# Designing a minibinder against a PqqD family protein

The target is a PqqD family protein from Porphyromonas.

Target sequence: MIISNLMKLRDDIVIRKVGSEYITVVPSPQGVGYSSVVTLNESAAEVVKTFTGLEFSADLVATFLLNNYDVDTEKAHEDAVALVKLIESSGLISLENH

Starting binder sequence: SKLDDLMEKIWRSVLETEEDELDREFIDKLIDAAEEMLEKAGPNKRKYIIKFLKMLLVFIIEKSKGDLSEEELSERYERAKRQLREEFSNSQ

Modelled complex:
Amino acid sequence: MIISNLMKLRDDIVIRKVGSEYITVVPSPQGVGYSSVVTLNESAAEVVKTFTGLEFSADLVATFLLNNYDVDTEKAHEDAVALVKLIESSGLISLENH
Amino acid sequence: SKLDDLMEKIWRSVLETEEDELDREFIDKLIDAAEEMLEKAGPNKRKYIIKFLKMLLVFIIEKSKGDLSEEELSERYERAKRQLREEFSNSQ
Repeated sequence: MIISNLMKLRDDIVIRKVGSEYITVVPSPQGVGYSSVVTLNESAAEVVKTFTGLEFSADLVATFLLNNYDVDTEKAHEDAVALVKLIESSGLISLENH
Repeated sequence: SKLDDLMEKIWRSVLETEEDELDREFIDKLIDAAEEMLEKAGPNKRKYIIKFLKMLLVFIIEKSKGDLSEEELSERYERAKRQLREEFSNSQ
């Protein structure tokens, strides 16, 4: 598998704030029904909103966190890696080939 | 209670809605209802309402796949309701 640090977020992600939580119901890749319910904290929700439909990488997420939150470089990188893993496991990556 | 009656009404509405009508608009209306419940409820009900919404959304996912019979859906609803009540009983 050719590994790229650039991924693309789906362009159909809708996040709703419910109390102190951010919730999205992820549409099925096949377009019929839904695949999962994902809960995000505030900074994760802002990252997803910012990159919806765009290419992104852990570096871009870390830069976003550095610019928008009171974190140092090491923390921003750690949080970015964790968030990218969550995005990948949650079905939020666009299934584009070539 | 009034909250429990409303929750039962909402669950029944999901059960009565056809699989292909469980679309984004339907889901957004349910989330709107949950937000309204949160605004009207006291602080001691917030976790209960949020848990209810999450269980309802998982149930909608299961129903929207079209793989479950009415009996299986009813069983999952009763299991979810029981779990929700047990969680709040243990939090006293």

All structures and effects on binding described here are computed predictions, not laboratory measurements.

## Variant 1

What do E35D and K54E do to the starting binder, the first baseline?

Prediction: Predicted affinity decreases sharply. In binder helix 2, the shorter D35 loses the salt bridge to target R16. In helix 3, E54 gives up lysine's salt bridge to target E21 and its contact with target I23, hydrogen bonding to target T39 instead. Placing an acid near target E21 is plausibly costly, though neither substitution is tested alone.

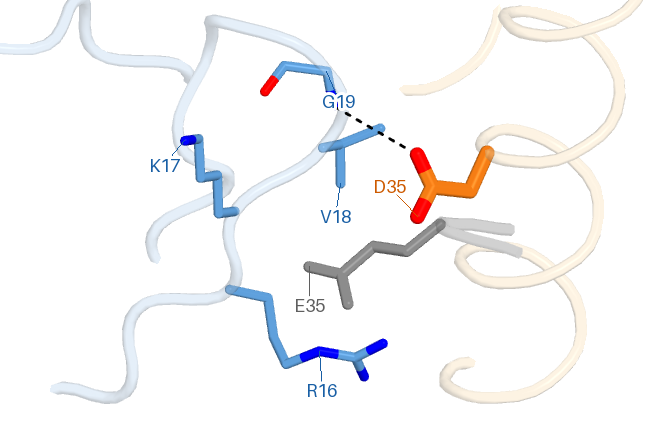
E35D near target R16, K17, V18 and G19, with the old side chain gray, the new one orange and target residues blue. The close-ups each come from a single predicted structure, whose polar contacts are dashed; the description keeps to bonds found in a majority of the models.

## Variant 2

What happens with R46A and K65L in binder helix 3?

Prediction: Predicted affinity is about the same, so the baseline stays. R46 only grazes target G19, as K65 does target Y34, and neither replacement keeps a steady contact. These peripheral positive charges appear to contribute little.

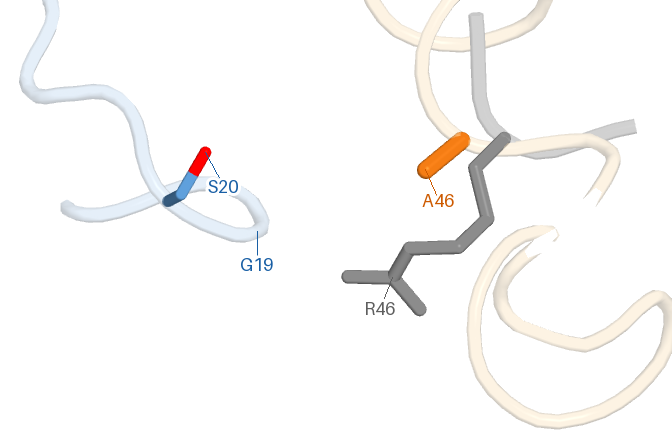
R46A beside target G19 and S20.

## Variant 3

How does the binder respond to D23L in a loop and I61H in helix 3?

Prediction: Predicted affinity is far lower. In the baseline, D23 brushes target Y34, while I61 rests against target Y34, S35, S36 and V37. The variant cannot be placed reliably, so its contacts are unknown. A polar ring may fit poorly at position 61, but D23L could also contribute.

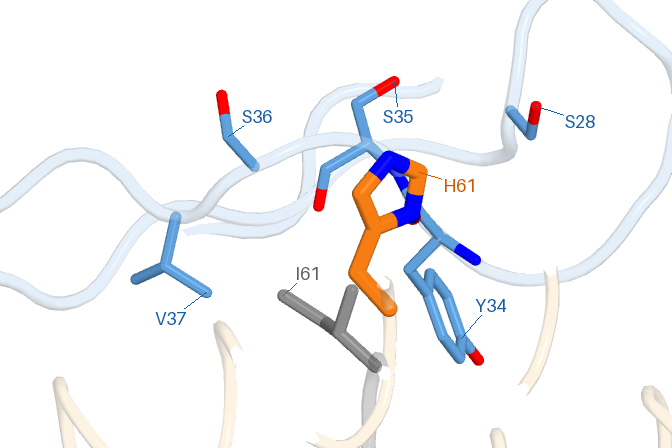
I61H with target S28, Y34, S35, S36 and V37.

## Variant 4

What follows from D23T and R24Q, where the binder's loop meets helix 2?

Prediction: Predicted affinity increases, and this variant becomes the baseline. T23 skims target Y34 as aspartate did. Q24 loses arginine's hydrogen bond to the target V25 backbone, but lies against target V14 and retains the backbone hydrogen bond to target Y34. The new packing may help, although the two substitutions cannot be separated.

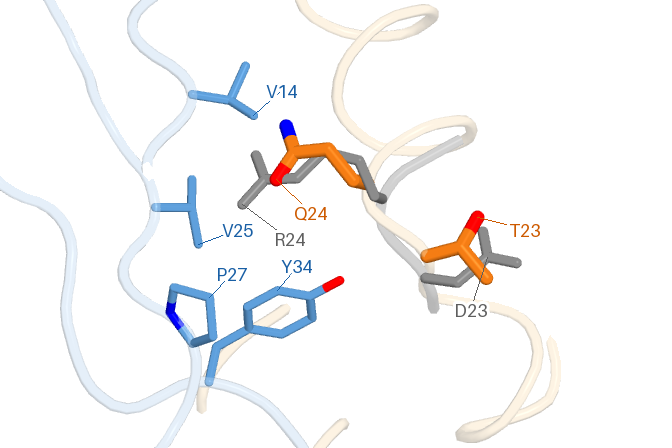
R24Q and D23T near target V14, V25, P27 and Y34.

## Variant 5

What is the effect of K9R in binder helix 1?

Prediction: Predicted affinity holds steady, and K9 stays. The substitution preserves a positive charge at a position where neither side chain makes lasting contact with the target.

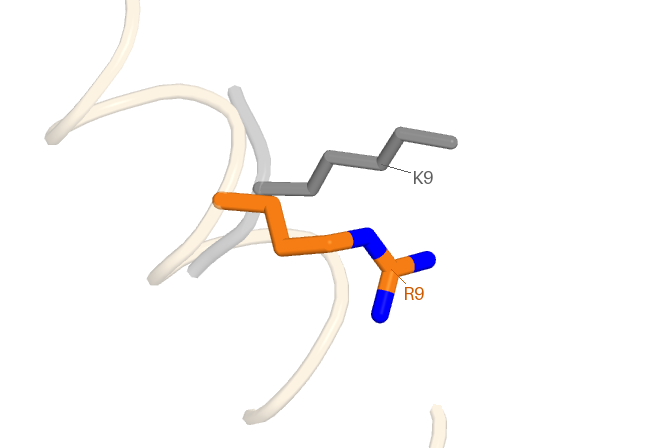
K9R, with no target residue near enough to show.

## Variant 6

How do L22N in the binder's loop and I27V in helix 2 fare?

Prediction: Predicted affinity decreases. N22 lacks the backbone hydrogen bond that L22 makes to target Y34, and binder S64 loses its hydrogen bond to that tyrosine's backbone. V27 still meets target V25 and Y34, as I27 does. Looser anchoring around target Y34 is a likely explanation, with either substitution a possible cause.

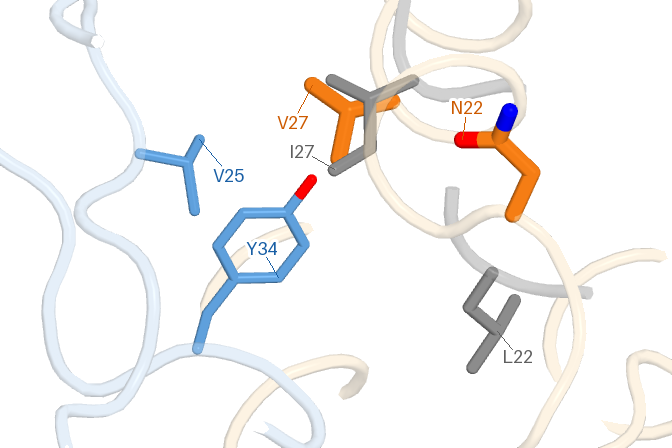
I27V and L22N beside target V25 and Y34.

## Variant 7

What if binder helix 2 carries I31T and E35Q?

Prediction: There is little change in predicted affinity, and neither substitution is kept. T31 preserves isoleucine's contact with target R16. Neutral Q35 loses the salt bridge to that arginine and only grazes target K17 and V18. This bridge seems dispensable, which points toward K54E as the larger problem in variant 1.

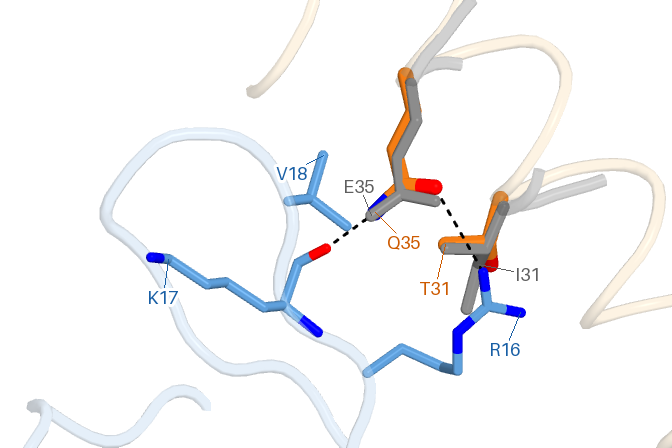
E35Q and I31T near target R16, K17 and V18.

## Variant 8

What comes of I10L in binder helix 1 and F52Y in helix 3?

Prediction: Predicted affinity is higher, and both substitutions enter the baseline. Neither position steadily touches the target before or after. Elsewhere, binder K54 gains a hydrogen bond to target T39 and binder I60 settles against target Y34, while binder I61 leaves target V37. The helices may adjust their packing, but the contacts give no direct explanation.

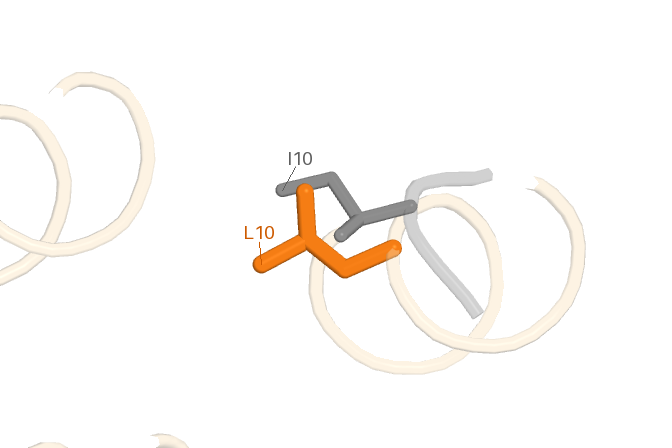
I10L, with no target residue near enough to show.

## Variant 9

How does I61V in binder helix 3 compare with the baseline?

Prediction: Predicted affinity increases, and I61V is carried forward. Valine keeps isoleucine's contacts with target Y34, S35 and S36, and binder V58 now reaches target V37. A smaller side chain that is still branched and nonpolar probably lets the helix sit more snugly on this target strand.

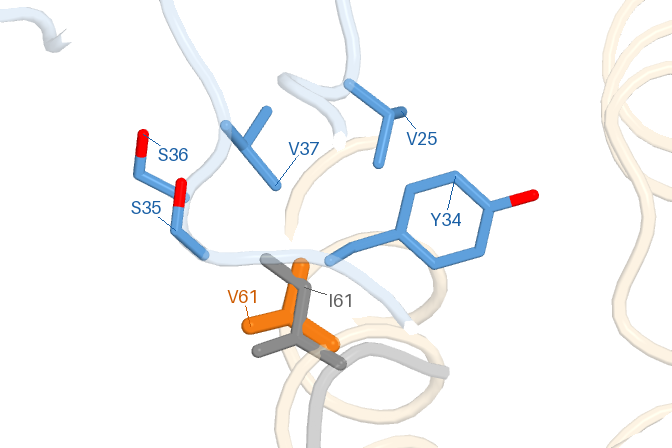
I61V with target V25, Y34, S35, S36 and V37.

## Variant 10

What do L22E in the binder's loop and I60D in helix 3 change?

Prediction: Predicted affinity is much lower. E22 loses the backbone hydrogen bond to target Y34, and D60 trades isoleucine's packing on that ring for a faint contact with target R16. The binder shifts, separating its Q24 from target V14 and Y34, and its I27 from target V25. Acidic side chains seem poorly suited to surrounding this aromatic ring.

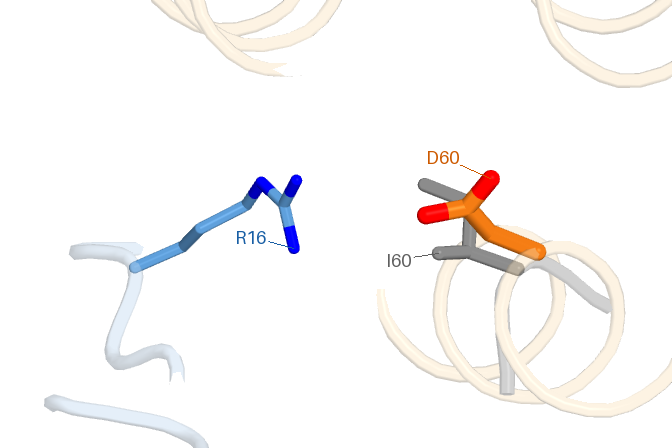
I60D near target R16, with the old binder overlaid on the new pose.

## Variant 11

Does R46L in binder helix 3 make a difference?

Prediction: Predicted affinity is essentially unchanged, and the baseline stands. Leucine drops arginine's glancing contact with target G19, while binder I50 picks up target V18 without evident benefit.

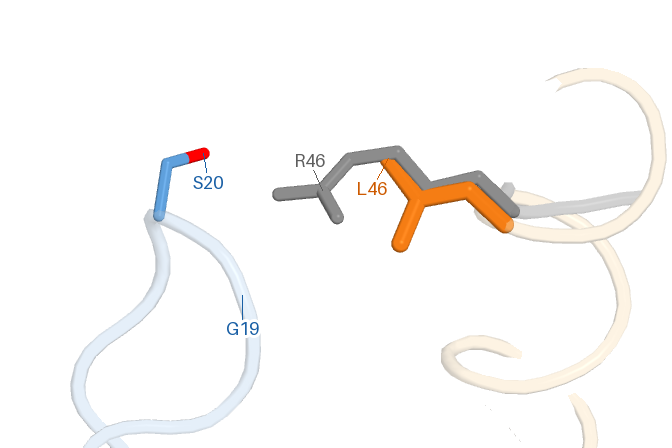
R46L beside target G19 and S20.

## Variant 12

What results from L53K and K54Q in binder helix 3?

Prediction: A large decrease in predicted affinity follows. K53 lies against target V18 as leucine does. Q54 still touches target I23, but loses the salt bridge to target E21 and the hydrogen bond and packing with target T39. Binder D28 also loses its backbone hydrogen bond to target R16, and binder L57 leaves target V37. As in variant 1, removing K54 is a plausible but unisolated cause.

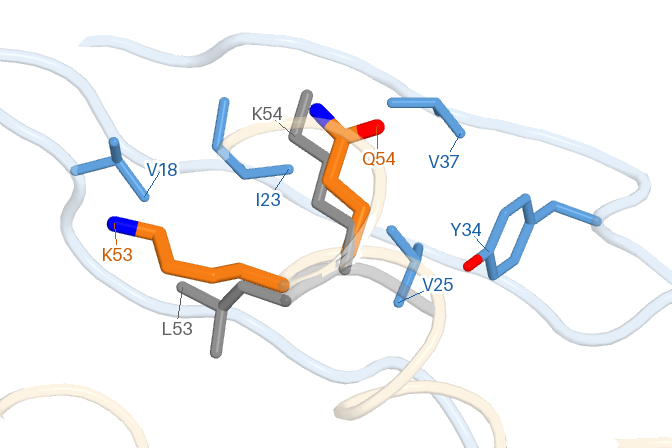
K54Q and L53K with target V18, I23, V25, Y34 and V37, the old binder overlaid on the new pose.

## Variant 13

What does R46H do in binder helix 3?

Prediction: Predicted affinity stays level, and R46 remains. Arginine's light touch on target G19 disappears, with nothing steady in its place. Alanine, leucine and histidine all behave alike here, suggesting a tolerant position.

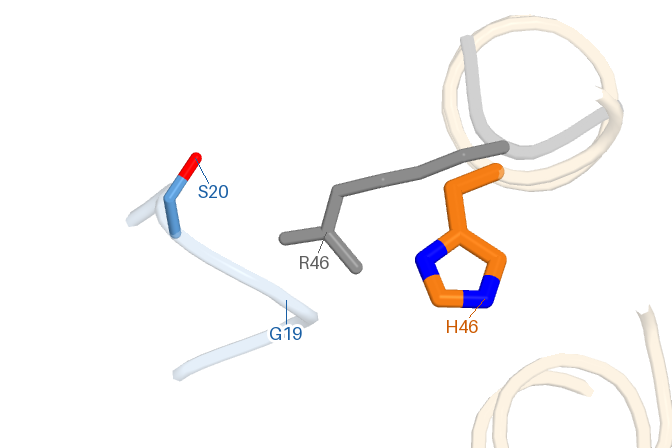
R46H beside target G19 and S20.

## Variant 14

How do I31D in binder helix 2 and I60M in helix 3 play out?

Prediction: Predicted affinity decreases steeply. In the baseline, I31 leans on target R16 and I60 on target Y34. No reliable bound arrangement emerges for the variant, so its contacts cannot explain the result. Position 31 accepts threonine in variant 7 but may not tolerate a charge, or flexible methionine may support the tyrosine poorly.

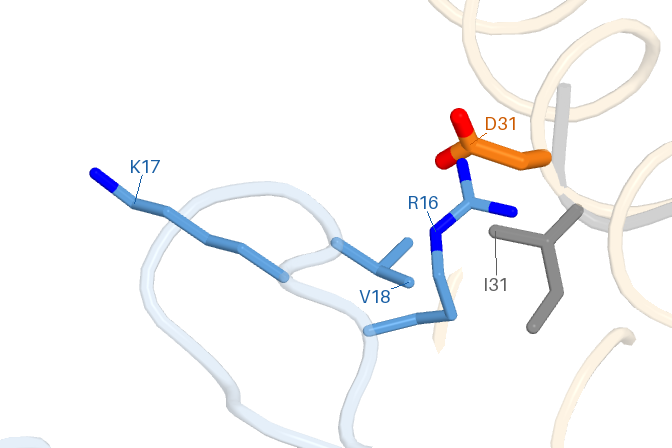
I31D near target R16, K17 and V18, with the variant overlaid on the baseline pose.

## Variant 15

What happens when L38G removes a side chain from binder helix 2?

Prediction: Predicted affinity is similar, and L38 is retained. Glycine loses leucine's contact with target V18, but binder I50 now meets that valine, which may compensate.

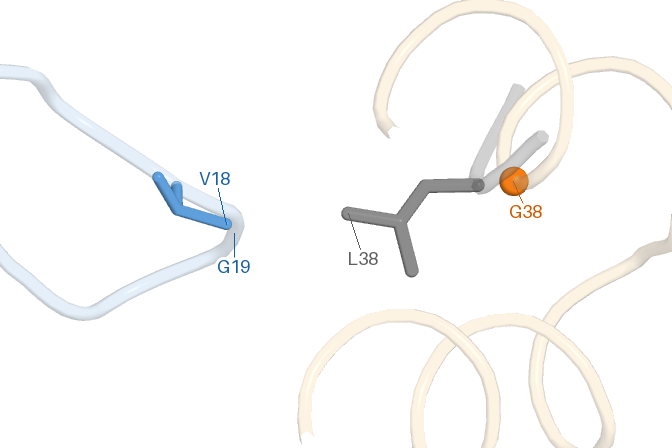
L38G near target V18 and G19.

## Variant 16

How does I27Y in helix 2 affect the binder?

Prediction: Predicted affinity is far lower. I27 nestles against target V25 and Y34. Y27 leaves target Y34, contacts target R16, T24 and V25, and hydrogen bonds to the target I23 backbone. Binder T23 and S64 gain contacts with target Y34, and binder I31 with target V18, but binder V58 loses target V37. The bulky ring probably disturbs the fit more than the new contacts repay.

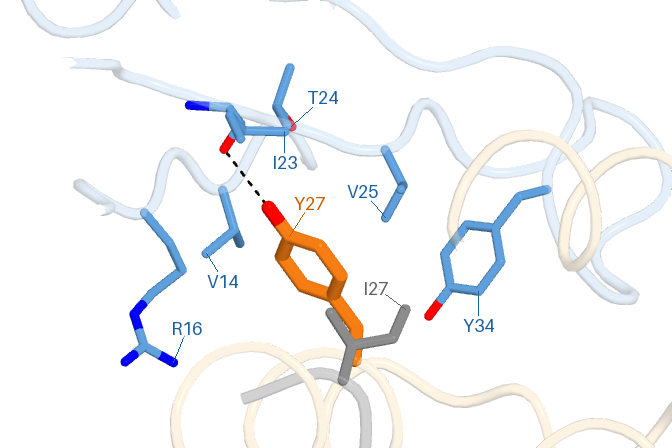
I27Y among target V14, R16, I23, T24, V25 and Y34.

## The resulting design

The best design is variant 9, which carries I10L, D23T, R24Q, F52Y and I61V. Its predicted affinity is far higher than the starting binder's, and its interface is modelled with confidence.

Final binder sequence: SKLDDLMEKLWRSVLETEEDELTQEFIDKLIDAAEEMLEKAGPNKRKYIIKYLKMLLVFIVEKSKGDLSEEELSERYERAKRQLREEFSNSQ

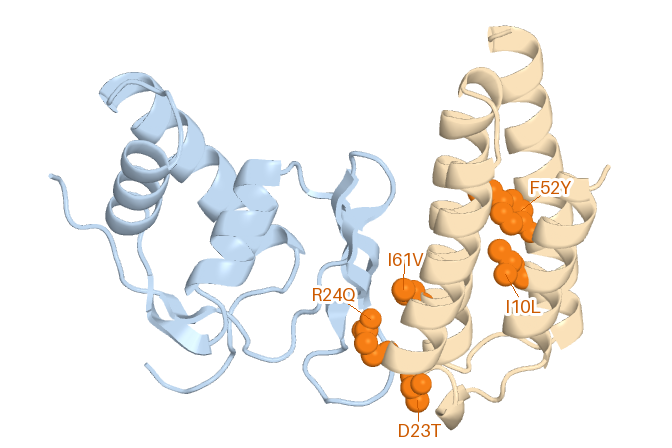
The final complex, with the target pale blue, the binder pale orange and side chains that differ from the start as orange spheres.

## What does this target want from a binder?

The predictions favor compact nonpolar side chains around target V25 and the target stretch from Y34 to V37. Binder I27, L57, V58, I60 and V61 supply them, with valine preferred to isoleucine at 61. Binder L22, Q24 and S64 secure target Y34 through hydrogen bonds involving the backbone.

They also favor keeping lysine at binder position 54, where it reaches target E21, I23 and T39. Binder D28, D32 and E35 offer acids to target R16, with binder I31 alongside, and binder L38 and L53 cover target V18. Of these, E35 and L38 appear replaceable, as do the binder's peripheral positions 9, 46 and 65.

The clearest thing to avoid is tyrosine at binder position 27. On the less certain evidence of paired substitutions, the predictions also disfavor losing K54, histidine at 61, polar or acidic replacements for L22, and aspartate at 31 or 60.